Scientist: The target is a phasin family protein from unclassified Desulfobacteraceae: MMNMTDHNNLFKQMMDYQMNLMNNSLNAMGLFQSRSEKAMELLTNQMNWATEKWKGAIVDWNKACQTGAENFKKVVEDNLSKIQSSKE

The starting design is a 90-residue minibinder: DDEIEAFEDYIEVLKDMKDIAEDFIDFLEELIDKEKDGKDDDDDDTEELIELLEELLKLAKRFFDQFDKMEDNAEEIKDILKEIIKEEDE

The predicted pose of the binder on its target:
Amino acid sequence: MMNMTDHNNLFKQMMDYQMNLMNNSLNAMGLFQSRSEKAMELLTNQMNWATEKWKGAIVDWNKACQTGAENFKKVVEDNLSKIQSSKE
Amino acid sequence: DDEIEAFEDYIEVLKDMKDIAEDFIDFLEELIDKEKDGKDDDDDDTEELIELLEELLKLAKRFFDQFDKMEDNAEEIKDILKEIIKEEDE
């Protein structure tokens, strides 16, 4: 039976899942950055044709991840406000 | 509503993140293929680079999968939020 309370409980559960997915991705980004830095070093040492494309790809990646984290933060903050309001 | 719009913006960013991950996967596959074609060159750094690129490829594929799951879940959350708002408007 789906009602307002059930929708709110499902919403909270799925937001928790979303947060876990985001946190897992952010935690793995440290390893990604470390490996990317080493790859950049090796590409540069070889004067590899891909070095400049690699630099561009990493900039795009970092910008997308920052934008994603910022948008997720806004969504979480809006949800916390709504949950806080409905408890009163 | 502003809450729905925020989720729509977030979902579009997730789609962009998936696209960037997919582009990175394609780039890595091309780079790995080209490095392997030059394998007859006697260069220890080439072997180390190939291994590193293959590790990064696995990570990029995992990121694509994670972003895909995040997008699907966010779409479902948006639909539930629409139902909550609809019930509040009654």

How does it sit on the target?

Colleague: Its two helices lie along a largely helical surface. On helix 1, binder F7 and Y10 meet target V75, while binder F24 and F27 rest against target W54. Helix 2 runs back, placing binder F63 against target F32 and W61, and binder N73 beside target Q18. All structures and outcomes here are model predictions, and experiments might show something different.

Scientist: Should F63I/K69F be considered a downgrade from the starting design, our incumbent?

Colleague: Yes, a predicted downgrade. On helix 2, isoleucine at 63 keeps target A28, M29 and W61 but loses S25 and F32, suggesting it lacks the ring's reach. Binder F69 only grazes target L21, much as the lysine does. Neither mutation is isolated here.

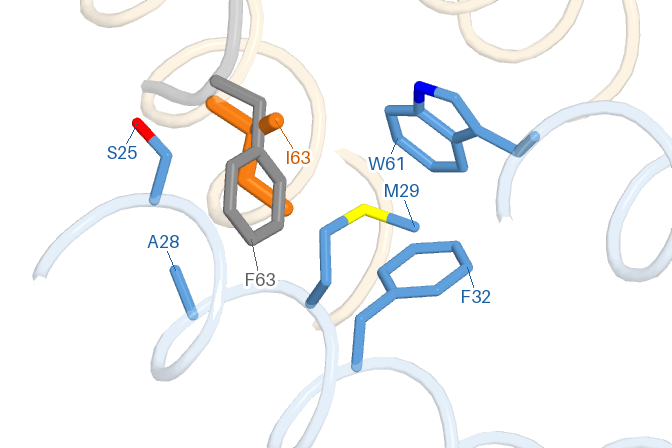
F63I is shown with the old side chain gray, the new one orange, and target S25, A28, M29, F32 and W61 blue. In every panel, a dashed line is a polar contact in that particular model; only those that persist from model to model count as bonds in the text.

Scientist: Does A21G/L53I make the binder stick better?

Colleague: No, predicted binding is far worse. Binder position 21 still brushes target W61, and 53 still meets target W54, so their contacts don't explain it. Flexible glycine and beta-branched isoleucine may destabilize helices 1 and 2, respectively.

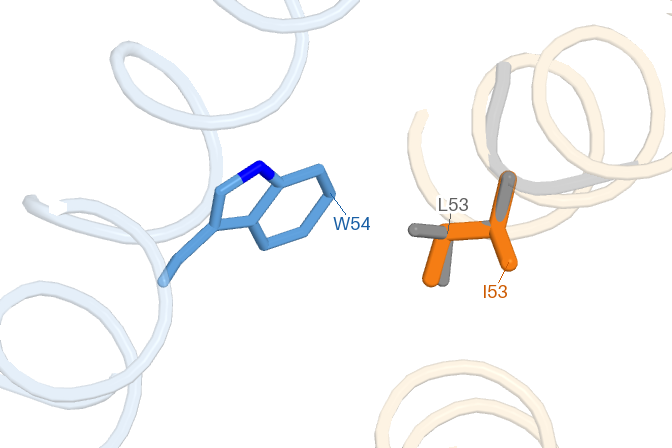
L53I is shown beside target W54.

Scientist: Is V13A/F24Y likely to gain or lose affinity?

Colleague: It is expected to lose a great deal. In the incumbent's helix 1, V13 touches target T67, and F24 nestles among target F32, W54, A57 and I58. The variant cannot be placed reliably, so its contacts are unknown. Burying tyrosine's hydroxyl in that hydrophobic patch could be costly, though trimming V13 may also matter.

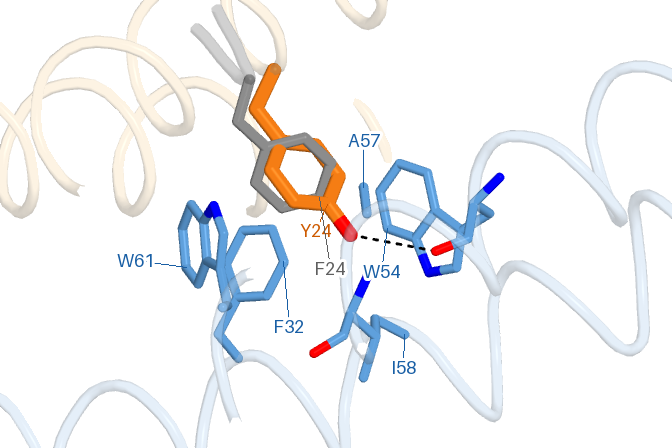
F24Y is shown with target F32, W54, A57, I58 and W61.

Scientist: Does Y10V/D45S bind more tightly than the incumbent?

Colleague: No, far less tightly in the prediction. Binder Y10 hydrogen-bonds to target Q18 and lies against M22, N71, F72 and V75, whereas valine reaches only V75. On helix 2, S45 adds a backbone hydrogen bond to target Q46, apparently too little to compensate.

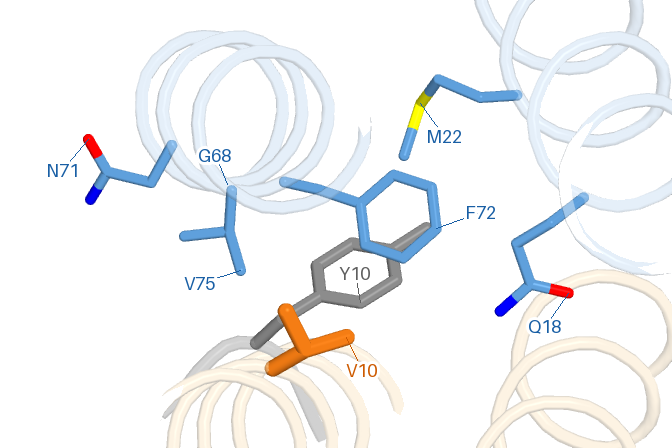
Y10V is shown with target Q18, M22, G68, N71, F72 and V75.

Scientist: What consequence does D43L/N73D have for binding?

Colleague: Modelled binding becomes much weaker. Binder N73 hydrogen-bonds to target Q18 and the backbone of M14. Aspartate stays against target Y17 but loses both bonds, plausibly because it lacks the amide's donor group. Binder position 43, in a loop, makes no lasting contact either way.

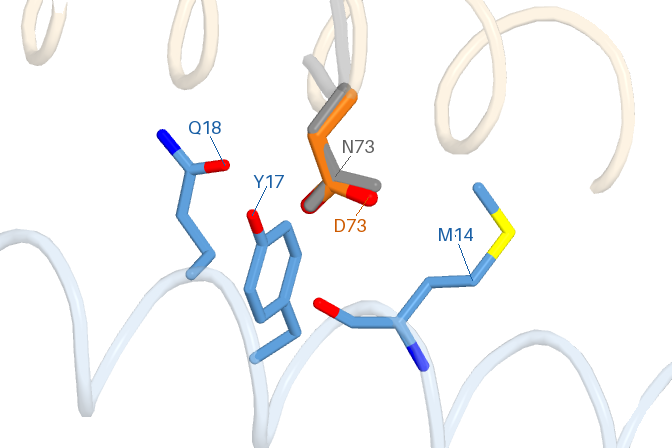
N73D is shown with target M14, Y17 and Q18.

Scientist: Is F7L/Y10F a downgrade from the incumbent?

Colleague: Yes, a large predicted downgrade, with no dependable bound structure to inspect. Binder F7 normally covers target F11, M15 and V75, a space leucine may fill poorly. Phenylalanine at 10 keeps the ring but lacks a hydroxyl to offer target Q18. Either mutation could be responsible.

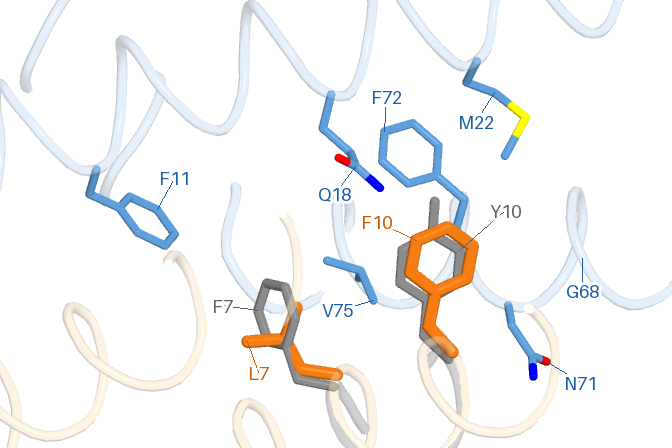
Y10F and F7L are shown with target F11, Q18, M22, G68, N71, F72 and V75.

Scientist: Does F27L/I77M improve the binder's grip?

Colleague: No, computed binding is worse. Leucine at 27 retains target K53 and W54 but gives up A50. On helix 2, methionine at 77 meets target F11, M14 and M15 just as isoleucine does, yet binder F7 loses target M15. The longer side chain may disturb that shared patch.

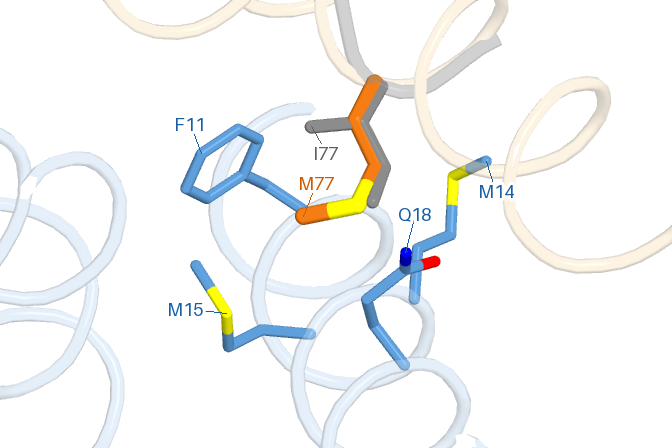
I77M is shown with target F11, M14, M15 and Q18.

Scientist: Assess whether E55Q/N73Q gains or loses affinity.

Colleague: It is predicted to lose heavily, and its placement is too uncertain to read contacts from. Neutralizing binder E55 removes the charge behind its salt bridge to target R35. Glutamine at 73 preserves the amide, but its extra carbon may misalign the bonds to target M14 and Q18.

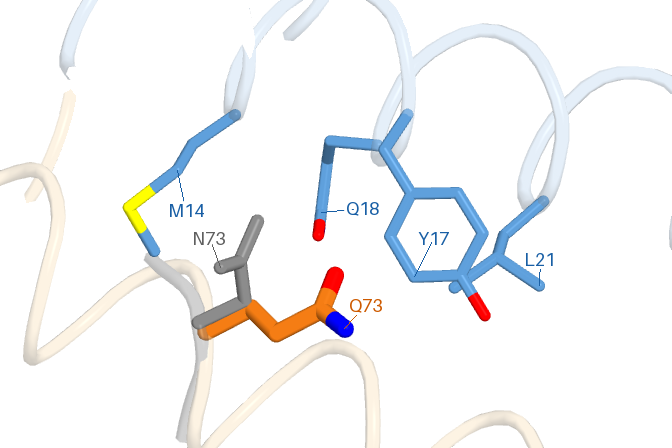
N73Q is shown with target M14, Y17, Q18 and L21.

Scientist: Does D2P/A6S hold the target more tightly than the incumbent?

Colleague: Yes, more tightly as modelled, and it becomes the incumbent. Early in helix 1, A6 only skims target K74, V75 and D78, whereas serine hydrogen-bonds to D78. A small hydroxyl plausibly suits that acidic neighbor. Binder position 2 has no persistent contact before or after, though proline might help start the helix. Both mutations carry forward.

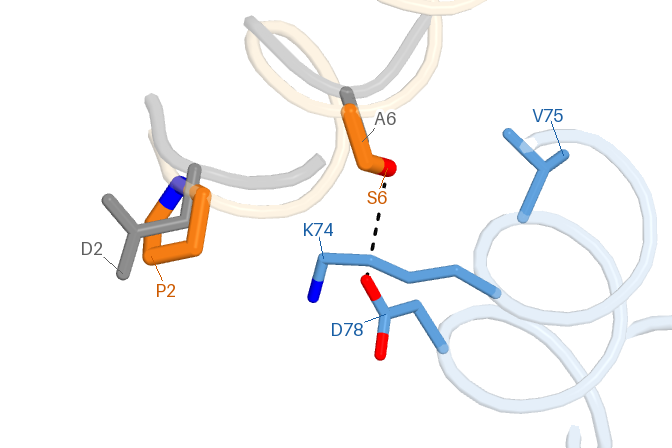
A6S and D2P are shown with target K74, V75 and D78.

Scientist: What does M70Q/I77M do to binding?

Colleague: Predicted binding becomes weaker. On helix 2, glutamine at 70 gains a hydrogen bond to target S25 but loses contact with M22 and the backbone bond to Q18. As before, I77M keeps its own partners while binder F7 loses target M15, so both mutations may contribute.

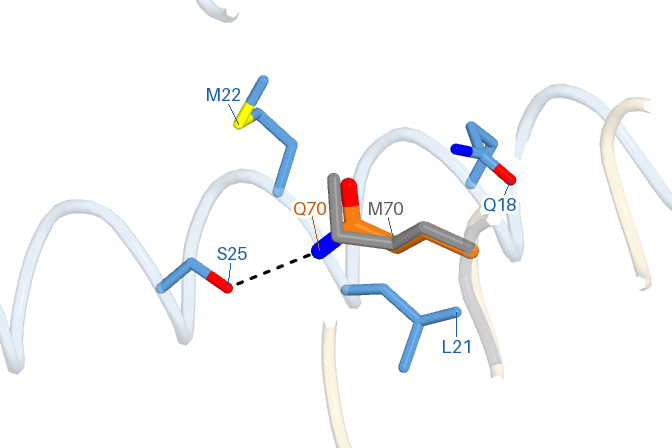
M70Q is shown with target Q18, L21, M22 and S25.

Scientist: Should F24V/M70Q count as a downgrade?

Colleague: Yes, a severe one by prediction. Valine at 24 keeps target F32 and W61 but no longer reaches W54, A57 or I58. Binder Q70 adds hydrogen bonds to target S25 and the L21 backbone, while again losing M22. Extra polar bonds seem a poor trade for this hydrophobic packing.

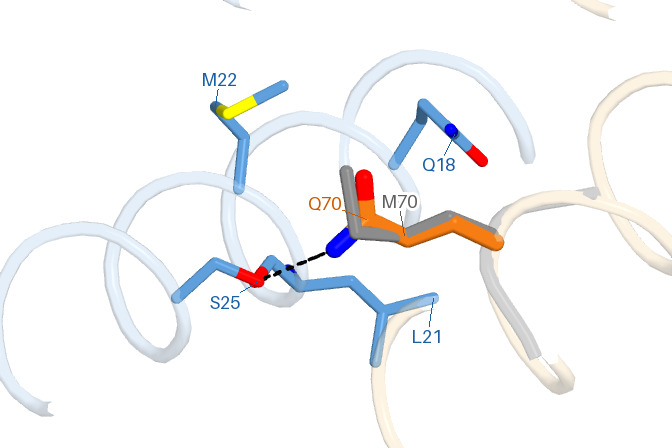
M70Q is shown beside target Q18, L21, M22 and S25.

Scientist: Does F63M/E88Q make the binder stick better?

Colleague: No, it worsens computed binding. Methionine at 63 loses target S25 but retains A28, M29, F32 and W61. At the end of helix 2, position 88 scarcely reaches target M4 and K82 with either side chain. Removing a negative charge near that lysine might matter, but the contacts leave the cause open.

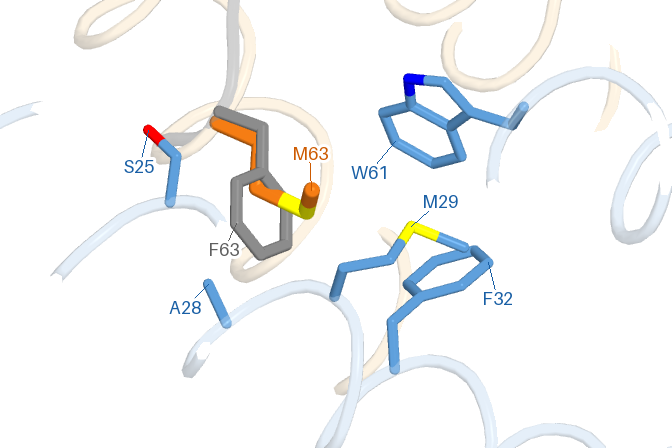
F63M is shown with target S25, A28, M29, F32 and W61.

Scientist: Would F27Y/I84L gain or lose affinity?

Colleague: It is expected to lose affinity. Tyrosine at 27 adds a hydrogen bond to the backbone of target W54 but, like leucine earlier, loses A50. Late in helix 2, leucine at 84 keeps target H7 and F11 while dropping N8 and K82. The original shapes may simply fit better.

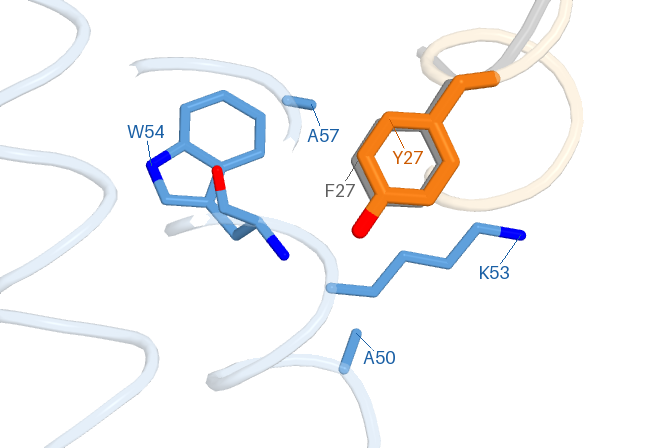
F27Y is shown with target A50, K53, W54 and A57.

Scientist: Does V13S/Q66L bind more tightly than the incumbent?

Colleague: Yes, predicted binding is tighter, and both mutations join the incumbent. Serine at 13 stays against target T67 and turns a packing contact with N71 into a hydrogen bond. On helix 2, leucine at 66 trades glutamine's bond to the target L21 backbone for packing against N24 and S25. Either the polar pairing or the added packing could supply the gain.

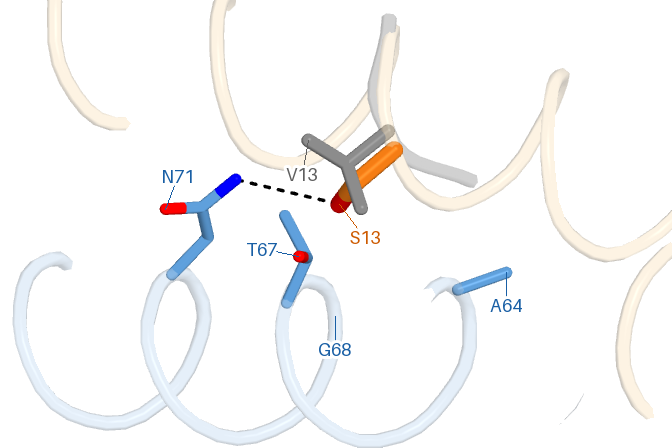
V13S is shown with target A64, T67, G68 and N71.

Scientist: What consequence does K34A/L66I have?

Colleague: Modelled binding becomes weaker. Late in helix 1, K34 leans on target W49, while alanine hardly reaches it. Isoleucine at 66 loses leucine's packing against target N24 and S25, merely brushing L21 and S25. The shorter side chain at 34 and the shifted branch at 66 may each loosen the fit.

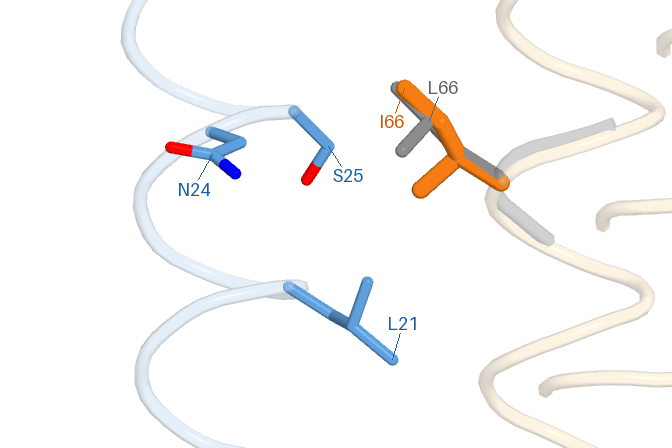
L66I is shown with target L21, N24 and S25.

Scientist: Is R62V/F63M a downgrade from the incumbent?

Colleague: No, the prediction is essentially a lateral move, and the incumbent stays. Binder R62 only grazes target A28, so valine forfeits little. Methionine at 63 again loses target S25 but keeps the hydrophobic partners, including F32. It seems tolerable here, which casts suspicion on E88Q in the earlier step, although the backgrounds differ and R62V could be compensating.

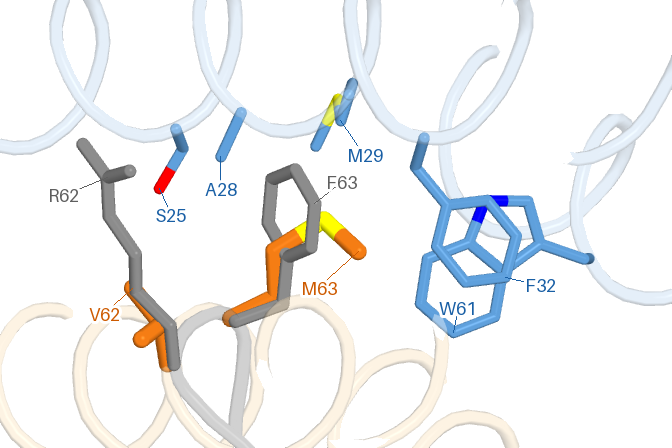
F63M and R62V are shown with target S25, A28, M29, F32 and W61.

Scientist: Which design is best overall?

Colleague: The one carrying D2P/A6S/V13S/Q66L, with far better predicted binding than the start and a confidently modelled interface: DPEIESFEDYIESLKDMKDIAEDFIDFLEELIDKEKDGKDDDDDDTEELIELLEELLKLAKRFFDLFDKMEDNAEEIKDILKEIIKEEDE

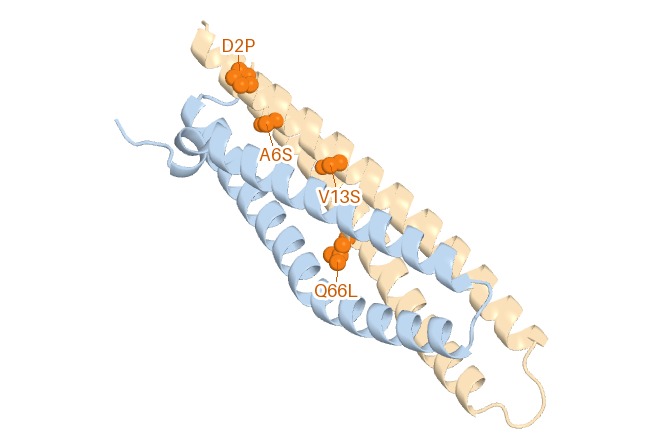
The whole final complex is shown with the target pale blue, the binder pale orange, and side chains that differ from the start as orange spheres.

Scientist: What does this target want from a binder?

Colleague: The predictions favor a long hydrophobic face with precisely placed polar groups, though paired mutations make each assignment an inference. Binder positions 24 and 27 favor phenylalanine around target W54. Position 63 suits phenylalanine, or perhaps methionine, reaching target F32 and W61. Binder F7 and I77 cover target F11 and M15, while binder M70, L66 and I84 extend the packing along helix 2.

For polar contacts, the predictions favor binder Y10 and N73 bonding to target Q18, and serines at 6 and 13 facing target D78 and N71. Binder E55 and E88 look worth keeping, since they form salt bridges to target R35 and K82 in the best design.

They argue against shrinking the interface aromatics to valine, leucine or isoleucine, altering the charge or length of binder N73, and placing glycine within a helix. They also discourage polar groups at binder 24, 27 and 70, even where a new hydrogen bond forms.